The starting design was a 69-residue minibinder that laid its second and third helices against an MPN domain-containing protein from Pseudomonadota.

Target sequence: MSLVVDDSCVESLPAIASQHNDWIIQRAIALLEQRIFKAGPFLTQPQAVKDYLRLKLVAEPNEVFAIVFMNSQHRVLAYEPMFRGTLDSSAVYPRVVVQRALELNAGAVIFSHQHPSGSTEPSSADRHLTERLRAALSLIDVRVLDHIIVGQGTPFSFAEAGLM

Starting binder: GDEARPDALLRRIAANGYTGPLPTISELRIMLAYYQRELRDRGHRMSEFDRSVHRVYIEVFEQRLRARQ

Predicted structure:
Amino acid sequence: MSLVVDDSCVESLPAIASQHNDWIIQRAIALLEQRIFKAGPFLTQPQAVKDYLRLKLVAEPNEVFAIVFMNSQHRVLAYEPMFRGTLDSSAVYPRVVVQRALELNAGAVIFSHQHPSGSTEPSSADRHLTERLRAALSLIDVRVLDHIIVGQGTPFSFAEAGLM
Amino acid sequence: GDEARPDALLRRIAANGYTGPLPTISELRIMLAYYQRELRDRGHRMSEFDRSVHRVYIEVFEQRLRARQ
Repeated sequence: MSLVVDDSCVESLPAIASQHNDWIIQRAIALLEQRIFKAGPFLTQPQAVKDYLRLKLVAEPNEVFAIVFMNSQHRVLAYEPMFRGTLDSSAVYPRVVVQRALELNAGAVIFSHQHPSGSTEPSSADRHLTERLRAALSLIDVRVLDHIIVGQGTPFSFAEAGLM
Repeated sequence: GDEARPDALLRRIAANGYTGPLPTISELRIMLAYYQRELRDRGHRMSEFDRSVHRVYIEVFEQRLRARQ
């Protein structure tokens, strides 16, 4: 499913947008990377991180669990896919995430992943993984700001749903 | 169903640069007008995610049009 092409049946536009979908996506990602990684010490548009995650994960052919690492002022330090494949509550090892957060001197993170079904509803496995990783990161003073689930349609945000 | 992207799009672009078709100025103007209209007319029914992505796409088209002028 492409974020570039609305499913509306406008005759000429769907063909034009579909023809250029890969161009639109790669340019949008490049623009968002400039905002996220080259903006000063503060994120001026927190939505840019969420848009970036949606576009990056739409482009992945398989389920990916990825983390955006940030410093204490919420400036983005890195986007890293941490696990590829079927995700369950034990798929991502807390020690690996903690090690990476320490290496990057992170103060905060956002988790993200996609459901191959297209559903954006969090599973019990998603909630358990979030809890495990949050507990581990809290021991090193790294705050989990959100978990974004990407599928078809509107991504699900744990923070917006009151689950964080 | 599952409309997963081919597995290598972003990796190919990182390795080789973008090599697909470029939109013409006319196509950029059409796409810009479409996304501006969707945001104006349907934005109140969109999530903040969808509105924000529409703004990013609009900016992409505007930047490209300015560069071609």

All structures and binding effects here were computed, and experiments might show something different.

At the center sat the target's Trp23, surrounded by binder Tyr18, Pro23, Leu28, Val60, Phe61 and Arg64. The second helix covered target Leu13, Ile16 and His20, while the third ran across target Ile24, Ala28 and Leu31 toward Lys50 and Pro155. This design was the first baseline, the best binder so far, against which a mutant was judged.

The first mutant had phenylalanine in place of Leu9, which had no steady contact, and leucine in place of Tyr57, which rested on target Leu3, Val4, Ile24 and Ala28. The predicted loss was large, and no reliable pose emerged. Leucine may have been too short for that hydrophobic patch, though either mutation could have been responsible.

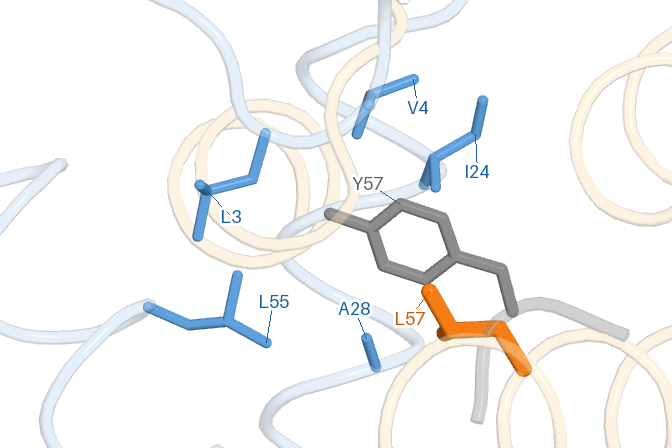
Leucine (orange) in place of Tyr57 (gray), overlaid on the baseline pose near target Leu3, Val4, Ile24 and Ala28 (blue). In every panel, a dashed line is a polar contact in that particular model; the text goes by what most predictions agree on, which may be fewer bonds.

Next came phenylalanine in place of Tyr35, which grazed target Val4 and Val5, and glutamine in place of Phe49, whose third-helix ring lay against target Gln47, Lys50, Thr154 and Pro155. Predicted binding was reduced. The binder sat differently, with Phe35 on target Ile16 and Ile29, and Gln49 hydrogen-bonded to the backbone of target Val58 and Ala59. Losing the ring perhaps released an anchor.

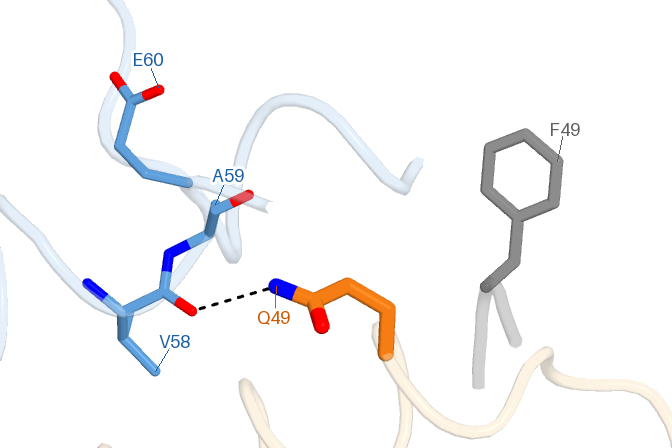
Glutamine in place of Phe49 near target Val58 and Ala59, with the old binder overlaid on the new pose.

In the binder's loops, proline went in place of Asp2, which had no lasting contact, and isoleucine in place of Tyr18, which leaned on target Asp22, Trp23 and Gln26. The modelled interface deteriorated sharply, leaving the binder's placement uncertain. A branched side chain may have been a poor substitute for a flat ring beside the tryptophan.

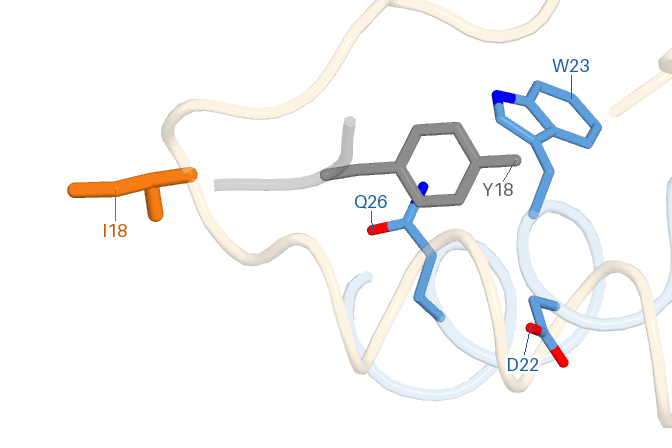
Isoleucine in place of Tyr18, overlaid on the baseline pose near target Asp22, Trp23 and Gln26.

Another mutant combined phenylalanine in place of Arg5, a loop residue without a steady partner, with histidine in place of Phe49, by target Lys50 and Pro155. This was computed to be strongly unfavorable, and gave no dependable pose. Histidine's smaller, more polar ring possibly packed less well.

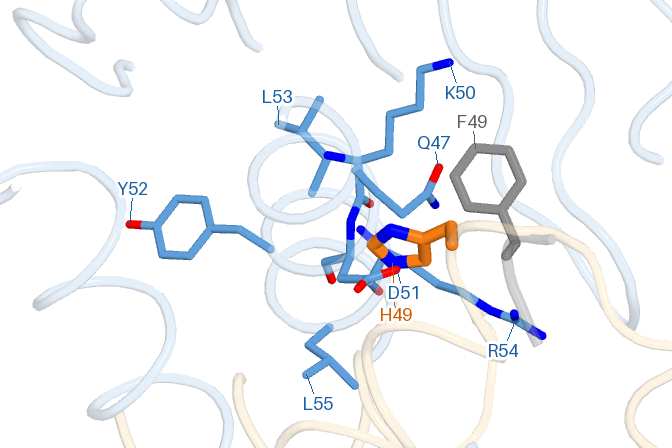
Histidine in place of Phe49, overlaid on the baseline pose near target Gln47, Lys50 and Arg54.

Lysine in place of Leu10, which brushed target Lys56, was paired with aspartate in place of Phe61, which covered target Trp23 and Ile24. A large predicted loss followed, and the binder could not be placed with confidence. Burying a charge in the hydrophobic center was a likely cost.

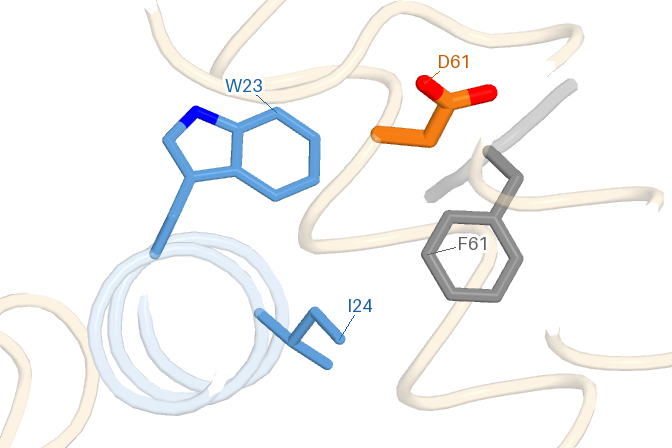
Aspartate in place of Phe61, overlaid on the baseline pose near target Trp23 and Ile24.

Then came aspartate in place of that same lightly engaged Leu10, and alanine in place of Arg64, which lay against target Trp23. Predicted binding improved, and this became the baseline. The pose shifted: Ala64 still touched the tryptophan, while Asp10 hydrogen-bonded to it and formed a salt bridge with target Arg27. Binder Asp7, Leu9 and Ile13 also reached that arginine. Adding an acid and removing a bulky positive residue may together have let the first helix approach.

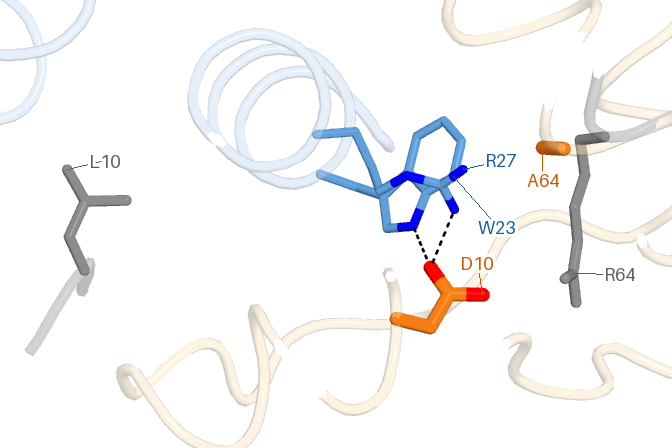
Aspartate in place of Leu10 and alanine in place of Arg64 near target Trp23 and Arg27, with the old binder overlaid on the new pose.

On that baseline, tyrosine went in place of Arg37, which had no regular partner, and asparagine in place of Ser47, a loop residue skimming target Thr154. Predicted binding was essentially unchanged, so neither was kept. Tyr37 met target Leu3 and Asn47 hydrogen-bonded to target Thr154, but these added contacts apparently counted for little.

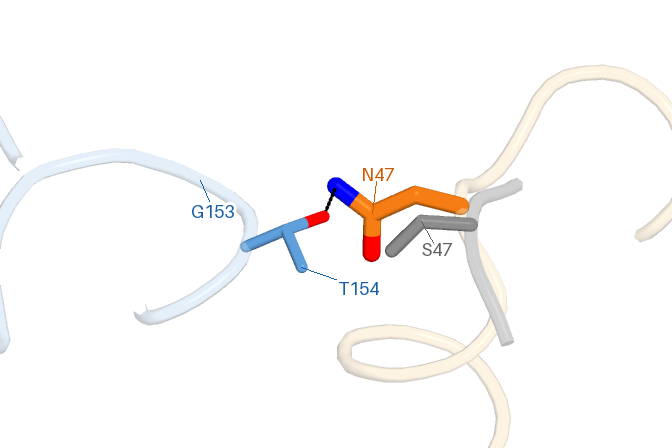
Asparagine in place of Ser47, beside target Gly153 and Thr154.

The next mutant had tyrosine in place of Phe49, now against target Lys50, Arg54 and Pro155, and threonine in place of Glu59, which touched target Leu31 and paired with target Arg35. The modelled interface deteriorated. Tyr49 hydrogen-bonded to the backbone of target Leu3, Thr59 hardly reached target Arg35, and binder Asp50 lost its salt bridge to target Arg54. The broken charge pairs plausibly outweighed the new contacts.

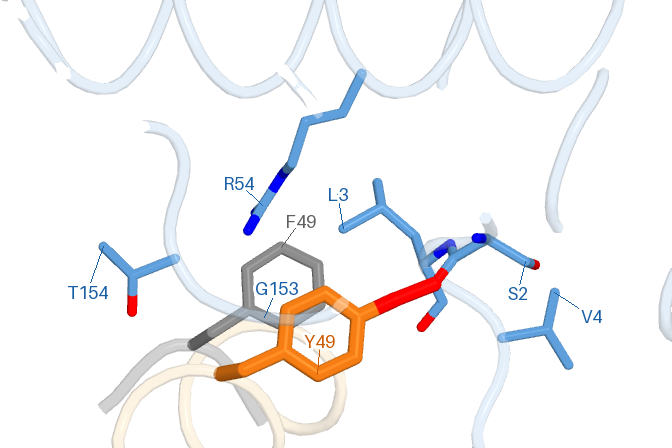
Tyrosine in place of Phe49 near target Leu3, Arg54 and Gly153, with the old binder overlaid on the new pose.

Asparagine in place of Ile13, which lay on target Gln26 and Arg27, came with methionine in place of Ile30, on target Ile16. The pair was computed to be about neutral, and the baseline stood. Asn13 kept only the glutamine contact and Met30 still met the isoleucine, suggesting some tolerance at both sites.

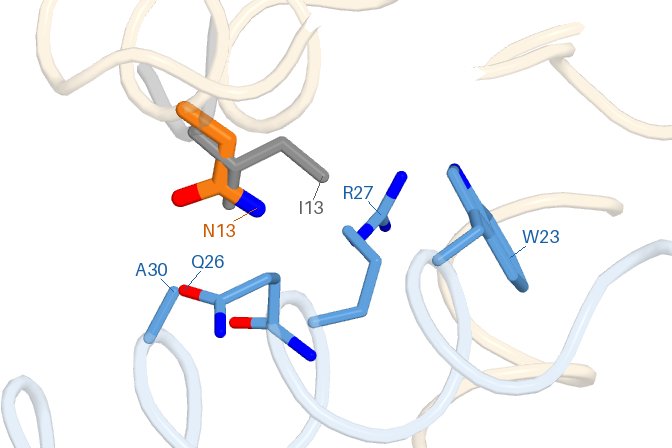
Asparagine in place of Ile13, beside target Gln26 and Arg27.

Serine then went in place of Pro23, a loop residue against target His20 and Trp23, with arginine in place of Phe49, by target Lys50, Arg54 and Pro155. Predicted binding was greatly reduced. In a different pose, Ser23 had no stable contact and Arg49 hydrogen-bonded to the backbone of target Ala59 and Glu60. The loop may have loosened without proline, and arginine probably suited the positively charged patch poorly.

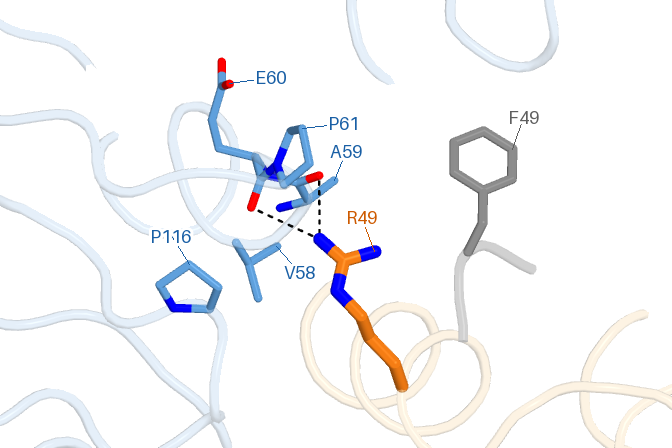
Arginine in place of Phe49 near target Ala59 and Glu60, with the old binder overlaid on the new pose.

At the center, tryptophan went in place of Leu28, which touched target Trp23, and glutamate in place of Val60, which sat on target Trp23, Arg27 and Ala28. The result was a large predicted loss. Trp28 retained its contact, and Glu60 formed a salt bridge with target Arg27, but both Glu60 and binder Ala64 were parted from target Trp23. A new charge pair seemingly could not replace close nonpolar packing.

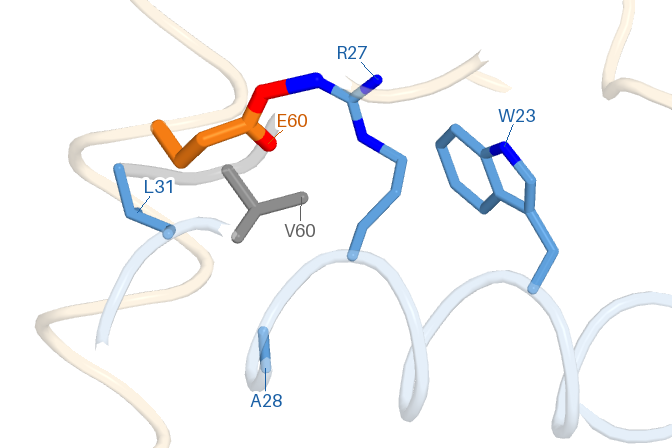
Glutamate in place of Val60, among target Trp23, Arg27, Ala28 and Leu31.

Asparagine in place of Ile13, by target Gln26 and Arg27, returned alongside arginine in place of Glu27, which touched target Ile16 and hydrogen-bonded to target His20. Predicted binding stayed about level, and neither was retained. Asn13 again kept only the glutamine, while binder Arg27 preserved both partners and added a hydrogen bond to target Gln19. Reach may have mattered more there than charge.

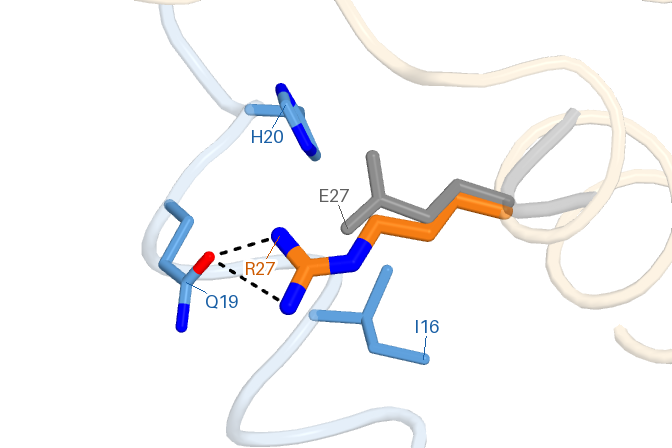
Arginine in place of Glu27, beside target Ile16, Gln19 and His20.

Leucine in place of Ile13, at the same site, accompanied lysine in place of Arg51, which made no consistent contact. The modelled interface fared much the same, leaving the baseline in place. Leu13 still met target Gln26 and Arg27 and Lys51 stayed free, as might be expected of such similar side chains.

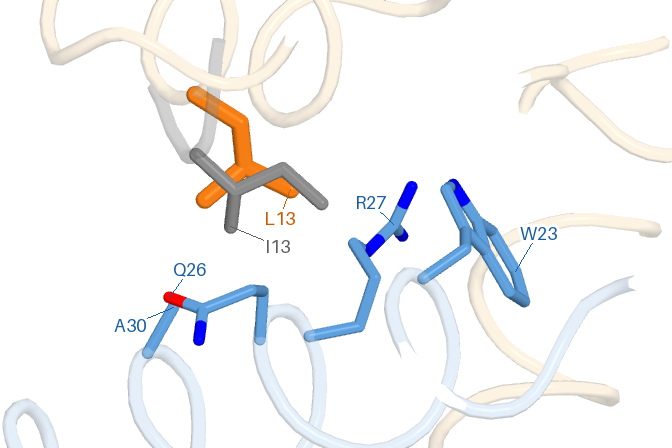
Leucine in place of Ile13, beside target Gln26 and Arg27.

Next were methionine in place of Leu9, now resting on target Arg27, and leucine in place of Val53, which only grazed target Asp51. There was a predicted gain, and both joined the baseline. Met9 stretched along target Arg27, Ala30 and Gln34, Leu53 reached target Arg54 and Leu55, and binder Ser47 hydrogen-bonded to target Thr154. The longer side chains probably filled open space, though their shares could not be separated.

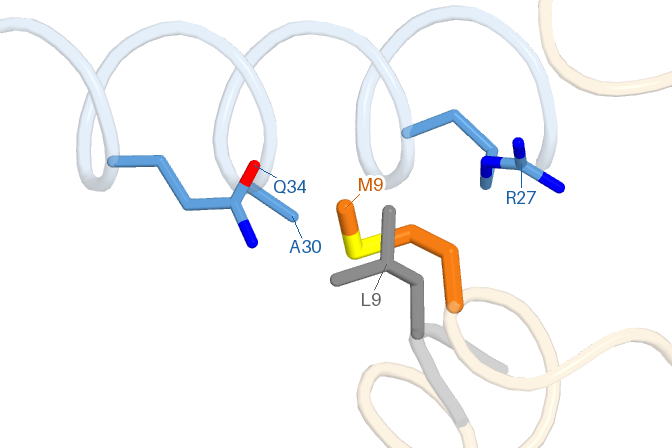
Methionine in place of Leu9, beside target Arg27, Ala30 and Gln34.

In the loop after the first helix, leucine went in place of Tyr18, on target Asp22 and Trp23, and threonine in place of Pro23, on target His20 and Trp23. The combination was computed to be highly unfavorable, with no trustworthy pose. Like the earlier mutants at these positions, it suggested that the two rings helped enclose the tryptophan.

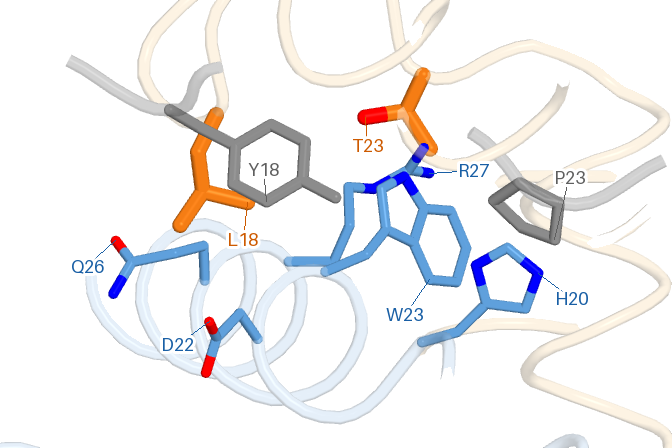
Leucine in place of Tyr18 and threonine in place of Pro23, overlaid on the baseline pose near target His20, Asp22 and Trp23.

Aspartate in place of Ile13, still on target Gln26 and Arg27, was combined with tryptophan in place of Glu59, the partner of target Leu31 and Arg35. The modelled interface improved, making this the baseline. Asp13 touched only the glutamine, while Trp59 spread over target Leu31, Leu32 and Arg35, and binder Phe49 gained a backbone hydrogen bond to target Arg54. A broad ring may have repaid the lost salt bridge in a way the small threonine could not, although Asp13 might also have contributed.

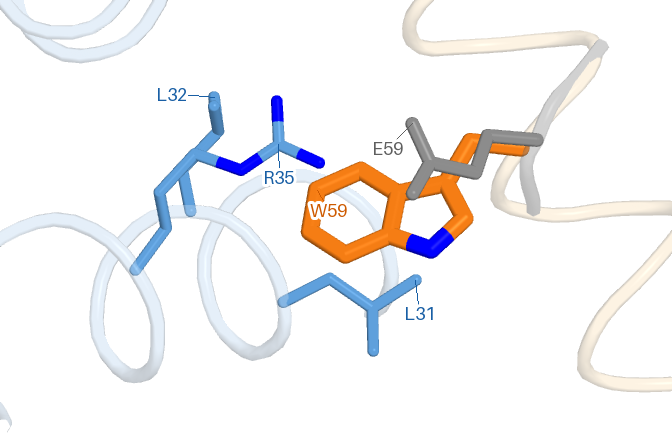
Tryptophan in place of Glu59, beside target Leu31, Leu32 and Arg35.

Tyrosine in place of Phe49, now nestled among target Lys50, Ile148, Thr154, Pro155 and Ser157, came with aspartate in place of Tyr57, on target Ile24. Predicted binding was sharply reduced. Tyr49 lay only against target Arg54, Asp57 scarcely reached target Val4 and Ile24, and binder Asp50 lost its salt bridge. Both the added hydroxyl and a charge facing nonpolar residues could have disturbed the fit.

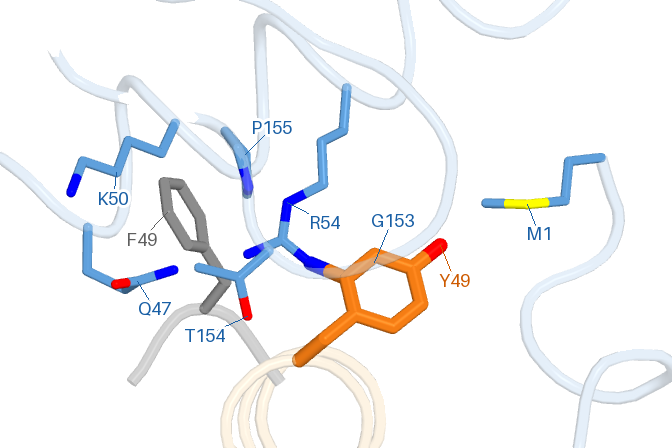
Tyrosine in place of Phe49, near target Lys50, Arg54, Thr154 and Pro155.

The best design overall thus carried Met9, Asp10, Asp13, Leu53, Trp59 and Ala64. It showed a large predicted gain over the start, with a confidently modelled interface.

Final binder: GDEARPDAMDRRDAANGYTGPLPTISELRIMLAYYQRELRDRGHRMSEFDRSLHRVYIWVFEQALRARQ

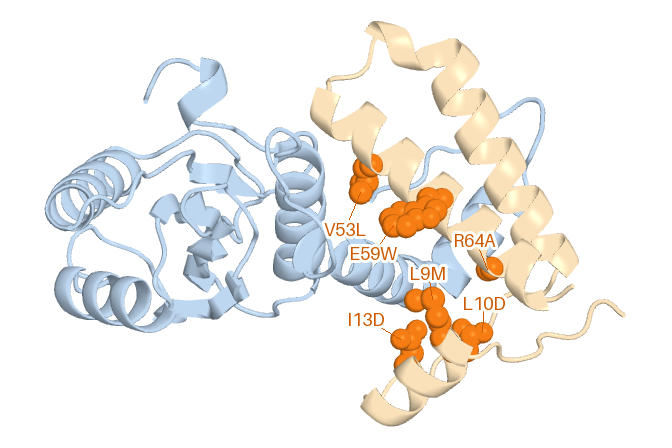
The whole final complex, with the target pale blue, the binder pale orange and the side chains that differ from the start as orange spheres.

So what did this target want? Mutations came in pairs, so lessons about single positions remained inferences. The predictions favored a largely nonpolar enclosure for target Trp23 and Ile24, built from binder Tyr18, Pro23, Leu28, Tyr57, Val60 and Phe61, with phenylalanine at binder position 49 as a second anchor. Around that core, they favored an acid at 10 facing target Arg27 together with a small residue at 64, longer hydrophobic side chains at 9 and 53, and a broad aromatic at 59 over target Leu31 and Leu32. Binder positions 13, 27 and 30 allowed some variety. The predictions argued against removing the rings at binder positions 18 and 23, putting acids at 57, 60 or 61, and exchanging Phe49 for anything more polar, even tyrosine.